# Designing a minibinder for a universal stress protein

The target is a universal stress protein from Carnobacteriaceae, or possibly one domain of it.

Target sequence: MTLGIQQYKHIMVAVDGSDESISALNKAIETAKRNDADLLIVHVVDNRAYTMGVASFDIEASEEETNVMNIALETYQKQAVDQGVKKVMTELVSGSPKELLAKTLPADYQIDLILCGQSGMNRMERLMMGSVSQYIIRFAPCDVLIIRSQESDIKND

Starting binder, 64 residues: MEIEEIVEVDGLRVLVVSRKDSNTLILETEEGEYSFVMKPKNFSGSKEDAAKQFVELIRDDDEQ

Structure prediction before any mutation:
């Protein structure tokens, strides 16, 4: 008897290269293995600030992000496969992180668990929940696990 | 109105927060490393059952 524990079938993890997102990835790999679930590893490139070309000097930065993250997603996919996740997919998409992560991708992939870090920047703003994470918590149609960076005061002093 | 309680599962103290208006449960570890939001789709168990789900989800075999 499973003690009422829900088994997830389609797990999504959002990554952006931050330490919190790498922790979320590692947990997602473990969770997918334990649940015998598919894993979708996603990075969203937020190009909305550049869509009209008004701030076009940031286009080069957006292309660099895409190139770096394509390589990273391949690495993460191999890591998950090597650790025993039987089906691993990646998505590198541009658009609104809030809409893609909370609504579009979960619907398209029938996601029943989303993992993400608390904040995408994770520098000195650890006490603040990121706006994307807050949106996912509120609007996603499925369960959500948030991985938080725990420096000293809460965990290990 | 929010109702908070602490449930211990396998040596972990879990804070369980519920709201009467949403059917959503929010669970957090004592050290705050994980926060889990359970949507009400398939969940009909007790807060202890939710805490067991959470602990099983985050249990880390601290392994490689």
């Amino acid at each position: 008897m499973t003690l009422g524990i829900q088994q997830y079938k389609h797990i999504m993890v959002a990554v952006d290269g931050s330490d919190e997102s790498i922790s979320a990835l590692n947990k997602a790999i473990e969770t997918a293995k334990r649940n015998d679930a598919d894993l979708l590893i996603v990075h969203v490139v937020d190009n909305r600030a550049y869509t009209m070309g008004v701030a076009s000097f940031d286009i080069e930065a957006s292309e660099e992000e895409t190139n770096v993250m394509n390589i990273a997603l391949e690495t993460y996919q191999k890591q998950a496969v090597d650790q025993g996740v039987k089906k691993v997919m990646t998505e590198l998409v541009s658009g609104s992180p809030k809409e893609l992560l909370a609504k579009t991708l979960p619907a398209d992939y029938q996601i029943d668990l989303i993992l993400c870090g608390q904040s995408g920047m994770n520098r000195m703003e650890r006490l603040m929940m990121g706006s994307v994470s807050q949106y996912i918590i509120r609007f996603a149609p499925c369960d959500v696990l948030i991985i938080r960076s725990q420096e000293s005061d809460i965990k290990n002093d | 109105m929010e109702i908070e309680e602490i449930v211990e599962v396998d040596g972990l103290r879990v804070l369980v927060v519920s709201r009467k208006d949403s059917n959503t449960l929010i669970l957090e570890t004592e050290e705050g490393e994980y926060s889990f939001v359970m949507k009400p789709k398939n969940f009909s168990g007790s807060k202890e059952d939710a805490a067991k789900q959470f602990v099983e989800l985050i249990r880390d075999d601290d392994e490689q």

The target's site includes a strand from Asp143 to Ile147, helical residues such as Lys27, Arg34 and Ile137, and an N-terminal loop bearing Ile5, Gln6 and Tyr8. All structures and binding effects here come from computation, not experiment.

Each variant is built on and compared with the baseline, the best design so far. Edited residues are the binder's, and the partners they touch are the target's.

## E31K/K41P/D61E

Problem: Glu31 grazes Gln150, Lys41 hydrogen-bonds to Pro141's backbone, and Asp61 forms a salt bridge with Arg34. Does E31K/K41P/D61E gain or lose predicted affinity?

Solution: Neither; it is roughly conserved, and the baseline stays. Pro41 loses contact, Lys31 makes a backbone bond with Gln150, and Glu61 pairs with Lys33. These loop contacts seem exchangeable.

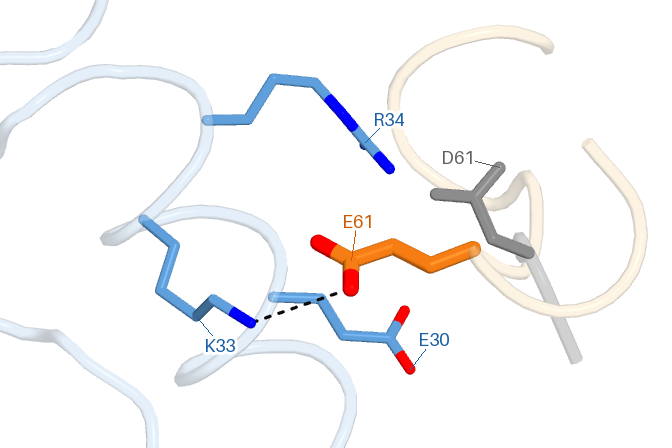
D61E near target Glu30, Lys33 and Arg34, with the old side chain gray, the new one orange and target residues blue. Only one of the repeated predictions is pictured each time, with dashes for its possible hydrogen bonds; a bond that most other predictions lack is treated as absent in the text.

## V37E/K39N/E56G

Problem: Val37 packs against Ile137 and pairs backbones with Val144. Lys39 touches Cys142 and hydrogen-bonds to Ile137, Ala140 and Asp143, while Glu56 brushes Ile5 and Arg34. How is V37E/K39N/E56G predicted to bind?

Solution: More weakly than the baseline. Asn39 loses the Ile137 and Ala140 bonds. Glu37 keeps its contacts, but a charge beside hydrophobic Ile137 may be costly, and Gly56 may loosen the binder's helix.

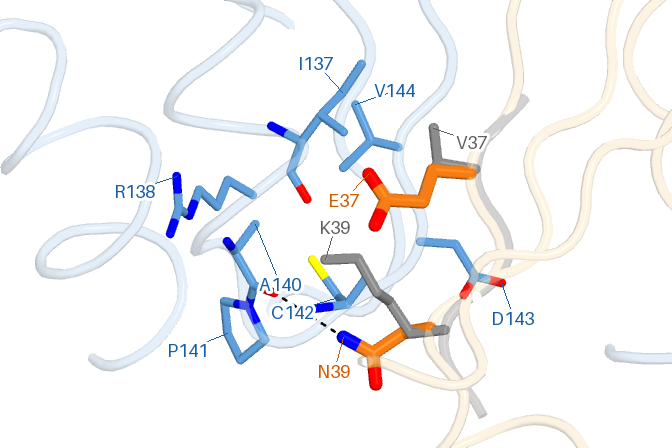
K39N and V37E with target Ile137 and Ala140 to Val144.

## E33K/Y34A/K39A

Problem: Glu33 pairs backbones with Arg148 and touches Gln150, Tyr34 rests on Lys27, Leu145 and Ile147, and Lys39 bonds to Ile137, Ala140 and Asp143. After E33K/Y34A/K39A, does predicted binding go down?

Solution: No, it stays about level, leaving the baseline unchanged. Ala34 hardly reaches the target and Ala39 drops the Ile137 and Ala140 bonds. Backbone bonds to Arg148 and Asp143 survive and may matter more.

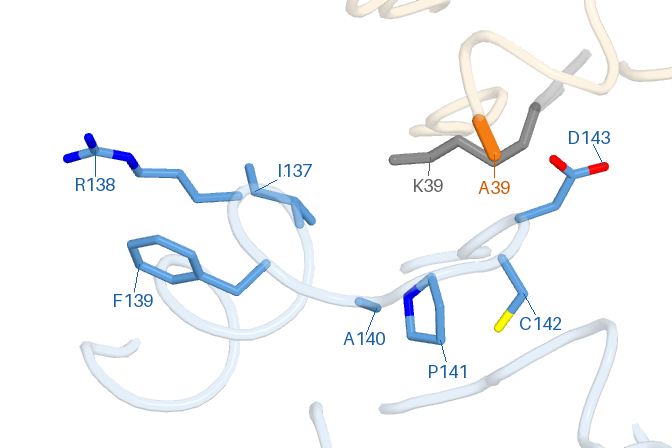
K39A with target Ile137 to Asp143.

## E33L/F36R/R59E

Problem: Glu33 bonds to Arg148, Phe36 lies against Asp143, Val144 and Leu145, and Arg59's backbone bonds to Lys27 and Arg34. What is the predicted effect of E33L/F36R/R59E, in brief?

Solution: Strongly negative. No reliable binding pose emerges. Arg36 would bring charge against hydrophobic Leu145, a plausible but unisolated cause.

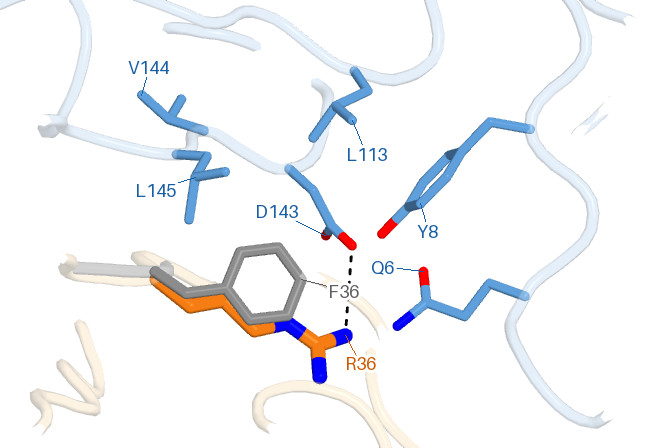
F36R with target Tyr8, Leu113 and Asp143 to Leu145.

## E31Q/F36Y/V37A

Problem: Glu31 grazes Gln150, Phe36 covers Asp143 to Leu145, and Val37 contacts Ile137 and Val144. Does E31Q/F36Y/V37A reduce predicted binding?

Solution: No, it roughly holds, as does the baseline. Tyr36 still touches Leu145 and hydrogen-bonds to Tyr8, while Ala37 keeps valine's contacts. Retaining a ring and a small nonpolar neighbor apparently suffices.

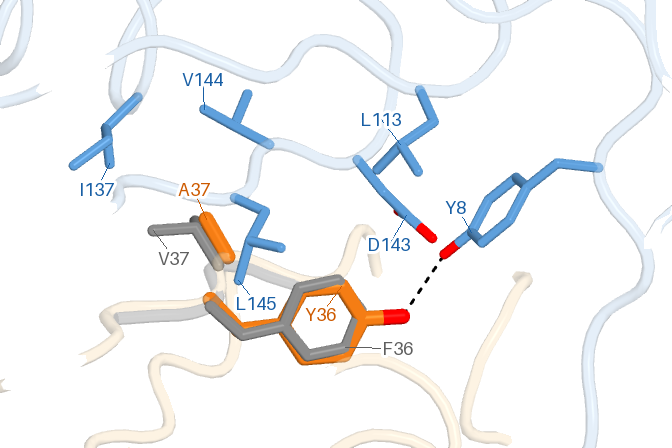
F36Y and V37A with target Tyr8, Ile137, Val144 and Leu145.

## L57P/D60E/D61E

Problem: Leu57 packs against Tyr8, Asp60 sits near like-charged Glu30, and Asp61 pairs with Arg34. Does L57P/D60E/D61E gain or lose predicted affinity?

Solution: It loses a great deal. The binder shifts, and none of the three keeps a steady contact. D61E was tolerated earlier, so suspicion falls on proline, which can distort the binder's helix.

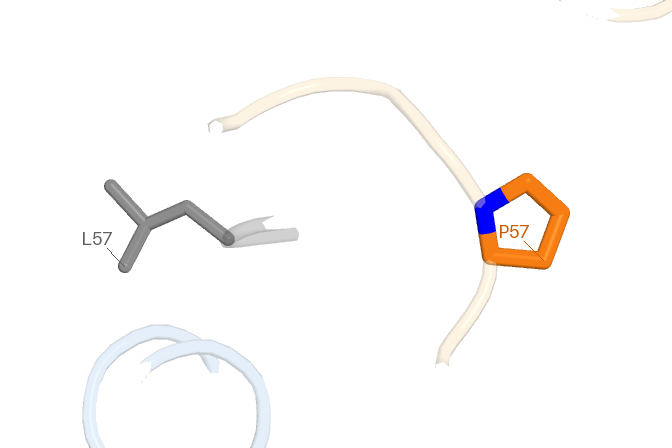
L57P, with the old binder laid onto the new pose and no target residue near enough to draw.

## M38Y/E56N/D62N

Problem: Met38 brushes Asp143, Glu56 brushes Ile5 and Arg34, and Asp62 has no steady partner. How is M38Y/E56N/D62N predicted to bind?

Solution: More tightly, so it becomes the baseline. Asn56 packs against Ile5, and binder Gln53 against Tyr8, although binder Asp61 loses its salt bridge. Tyr38 and Asn62 add no contacts. A snugger helix may explain the gain, but no edit is isolated.

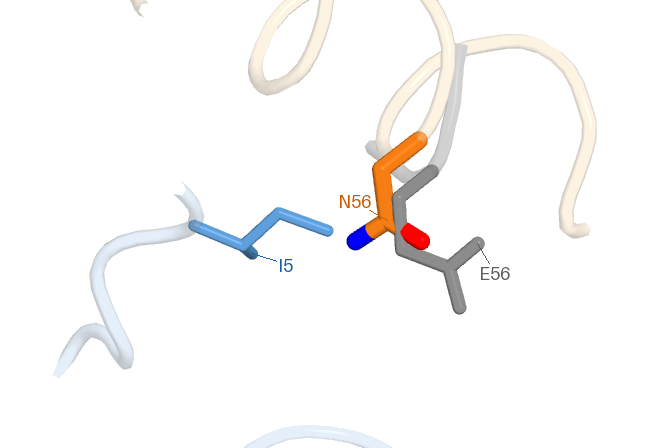
E56N with target Ile5.

## Y34F/F36L/D61N

Problem: Tyr34 rests on Lys27, Leu145 and Ile147, Phe36 covers Asp143 to Leu145, and Asp61 now lacks a partner. After Y34F/F36L/D61N, does predicted binding go down?

Solution: Yes, it falls. Phe34 keeps tyrosine's contacts and Asn61 remains free. Leu36 touches only Leu145, but that smaller footprint need not be the cause.

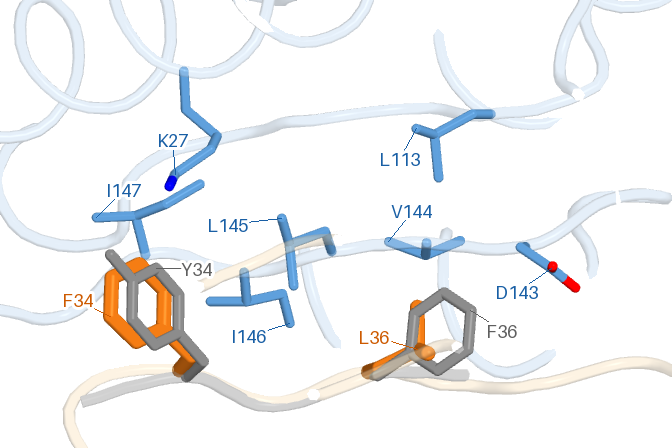
Y34F and F36L with target Lys27 and Asp143 to Ile147.

## Q53N/L57Y/I58T

Problem: Gln53 packs against Ile5, Gln6 and Tyr8, hydrogen-bonding to the latter two. Leu57 touches Tyr8 and, like Ile58, bonds to Lys27 through its backbone. What is the predicted effect of Q53N/L57Y/I58T, in brief?

Solution: Strongly negative. Asn53 keeps the bonds but loses the packing, Tyr57 spreads across Ile5 to Tyr8, and Thr58 meets Leu145. The pose shifts and binder Phe54 leaves Leu145, suggesting that the bulky tyrosine displaces the helix.

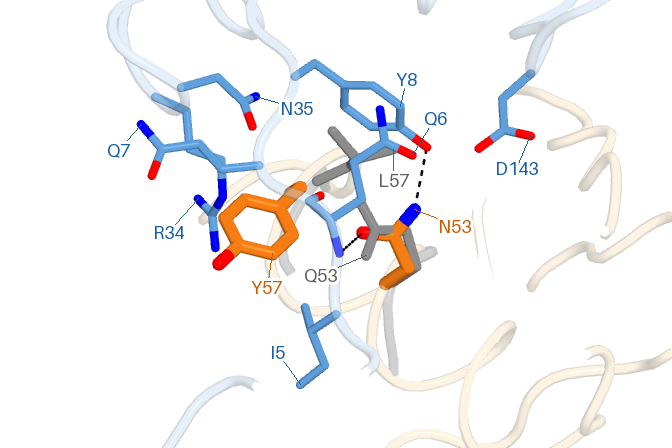
L57Y and Q53N with target Ile5 to Tyr8, Arg34 and Asn35, the old binder laid onto the new pose.

## Y38F/Q53N/F54L

Problem: Tyr38 brushes Asp143, Gln53 holds Ile5, Gln6 and Tyr8, and Phe54 packs against Leu145. Does Y38F/Q53N/F54L reduce predicted binding?

Solution: Yes, greatly. Phe38 changes little, but Asn53 loses Gln6 and Leu54 scarcely reaches Leu145. The shorter side chains probably leave the helix poorly seated.

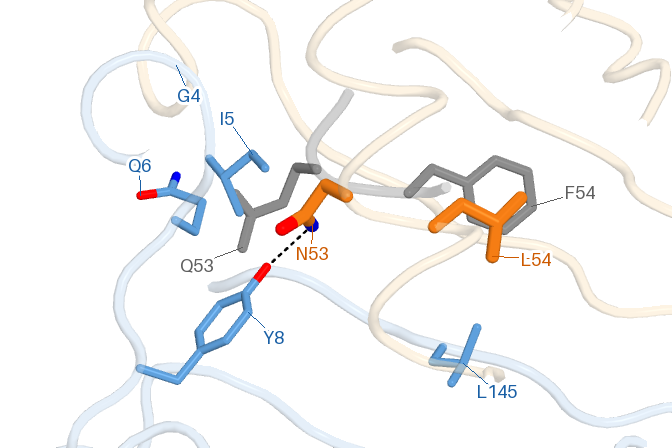
Q53N and F54L with target Ile5, Gln6, Tyr8 and Leu145.

## S35V/F36L/D49E

Problem: Ser35 touches and pairs backbones with Ile146, Phe36 covers Asp143 to Leu145, and Asp49 grazes Gly4. Does S35V/F36L/D49E gain or lose predicted affinity?

Solution: Neither, and the baseline stands. Val35 keeps serine's contacts, Glu49 has none, and Leu36 again touches only Leu145. Leucine can therefore serve here, and the contacts leave the loss with Y34F/F36L/D61N unexplained.

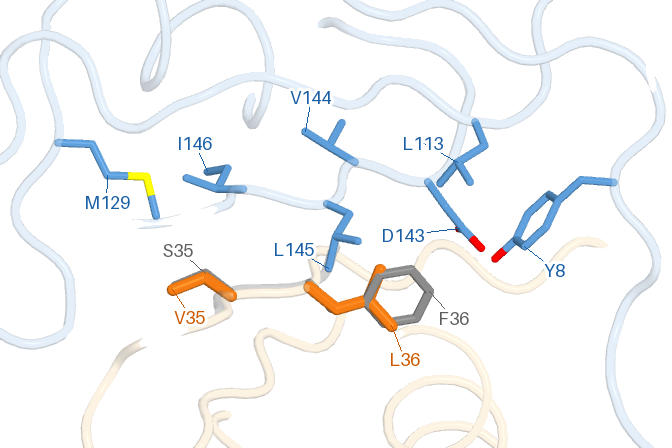
F36L and S35V with target Met129 and Asp143 to Ile146.

## V37W/K41R/L57Y

Problem: Val37 nestles against Ile137 and Val144, Lys41 now hydrogen-bonds to Gln6, and Leu57 contacts Tyr8 and Lys27. How is V37W/K41R/L57Y predicted to bind?

Solution: Far more weakly, without a dependable pose. Either large ring could crowd the interface, and both variants carrying L57Y fare badly.

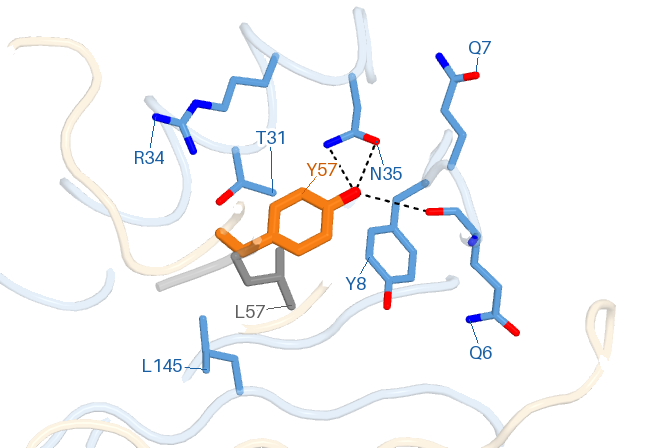
L57Y with target Tyr8, Thr31, Arg34 and Leu145.

## E31D/K41E/F54N

Problem: Glu31 grazes Ile154, Lys41 bonds to Gln6, and Phe54 packs against Leu145. After E31D/K41E/F54N, does predicted binding go down?

Solution: Yes, sharply, and the pose is uncertain. Positions 31 and 41 have tolerated other edits, so the likeliest cause is polar Asn54 replacing a hydrophobic ring.

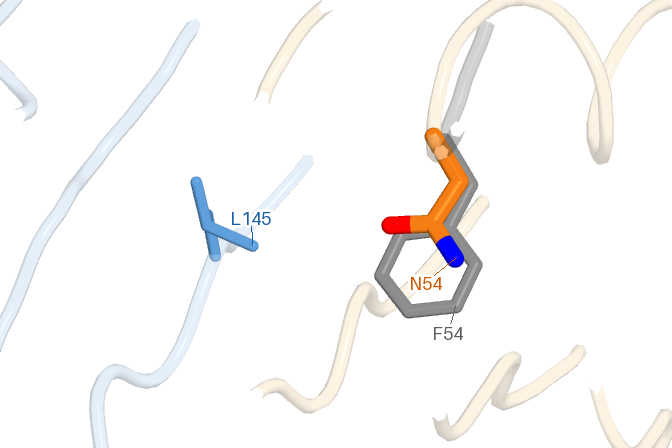
F54N with target Leu145.

## E33I/K39Y/K41H

Problem: Glu33 pairs backbones with Arg148, Lys39 contacts Ala140, Cys142 and Asp143, and Lys41 bonds to Gln6. What is the predicted effect of E33I/K39Y/K41H, in brief?

Solution: Strongly negative. In a different pose, Ile33 bonds to Ile146 and packs with Met129 and Ile137, while Tyr39 and His41 make little or no contact. Isoleucine may draw the strand out of register toward this hydrophobic patch.

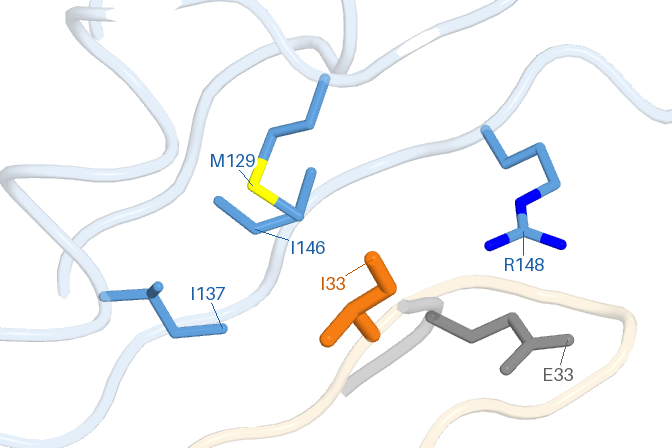
E33I with target Met129, Ile137, Ile146 and Arg148, the old binder laid onto the new pose.

## E30L/S35L/D60N

Problem: Binder Glu30 has no steady partner, Ser35 contacts Ile146, and Asp60 pairs with Lys27 close to the target's Glu30. Does E30L/S35L/D60N reduce predicted binding?

Solution: No, it increases it, giving a new baseline. Leu35 keeps the backbone bond and packs against Ile137, Ile146 and Arg148, probably covering hydrophobic surface beyond the reach of serine or valine. Asn60 gives up both a salt bridge and a repulsion, and Leu30 stays free. Individual contributions remain uncertain.

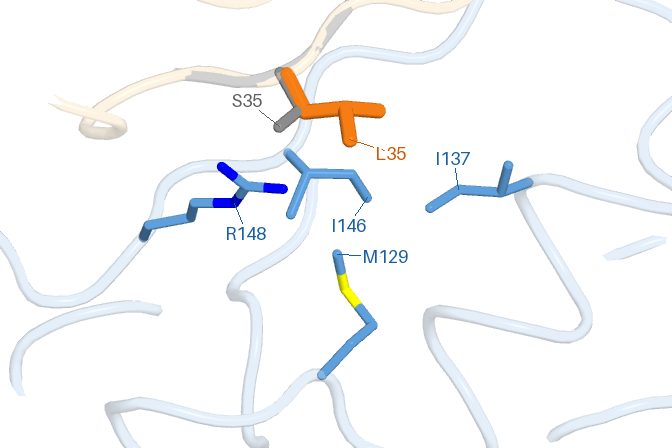
S35L with target Met129, Ile137, Ile146 and Arg148.

## L35M/L57D/I58F

Problem: Leu35 packs against Ile137, Ile146 and Arg148, Leu57 against Tyr8 and Thr31, and Ile58's backbone bonds to Lys27. Does L35M/L57D/I58F gain or lose predicted affinity?

Solution: It loses heavily, and the pose shifts. Met35 trades Ile137 for Met129, Phe58 reaches Leu113 and Leu145, and Asp57 abandons Tyr8 and Thr31. Putting charge at that hydrophobic contact is a likely contributor.

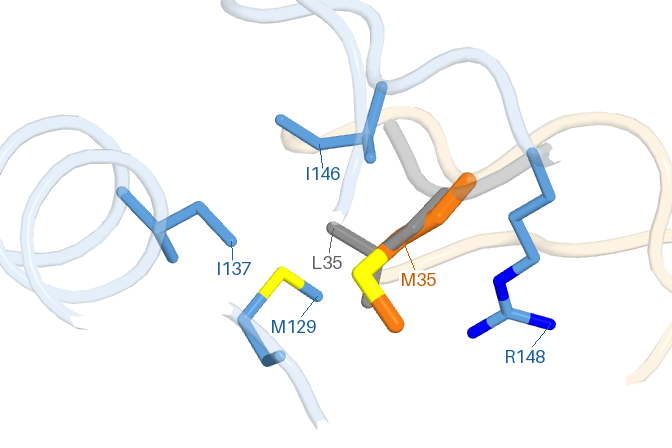
L35M with target Met129, Ile137, Ile146 and Arg148.

## What this target wants

The best design combines M38Y/E56N/D62N with E30L/S35L/D60N. It is predicted to bind better than the start, with a confidently modelled interface.

Final sequence: MEIEEIVEVDGLRVLVVSRKDSNTLILETLEGEYLFVYKPKNFSGSKEDAAKQFVNLIRNDNEQ

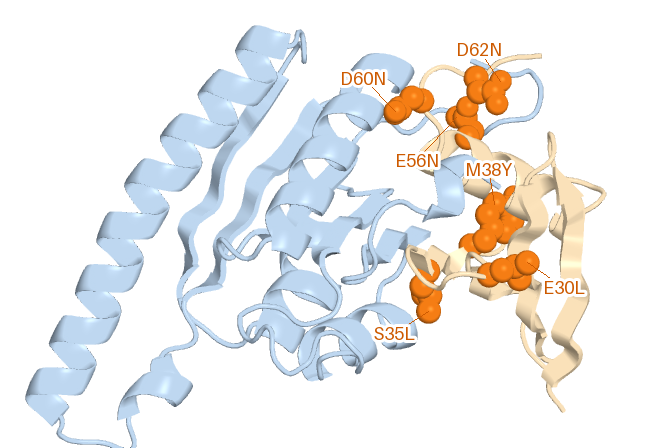
The final complex, with the target pale blue, the binder pale orange and side chains changed from the start as orange spheres.

The predictions favor a binder strand whose positions 33, 35, 37 and 39 make backbone bonds to target Arg148, Ile146, Val144 and Asp143. Along it, they favor leucine at 35, an aromatic or possibly leucine at 36, and a small nonpolar residue at 37. In the binder's helix, they favor Gln53 and Asn56 against the target's N-terminal loop, Phe54 on target Leu145, and Leu57 on target Tyr8.

Peripheral salt bridges appear expendable. Although the edits were never tried singly, the predictions argue against charge at 36, 37 or 57, large rings at 37 or 57, proline in the helix, shorter residues at 53 or 54, and hydrophobic residues at 33.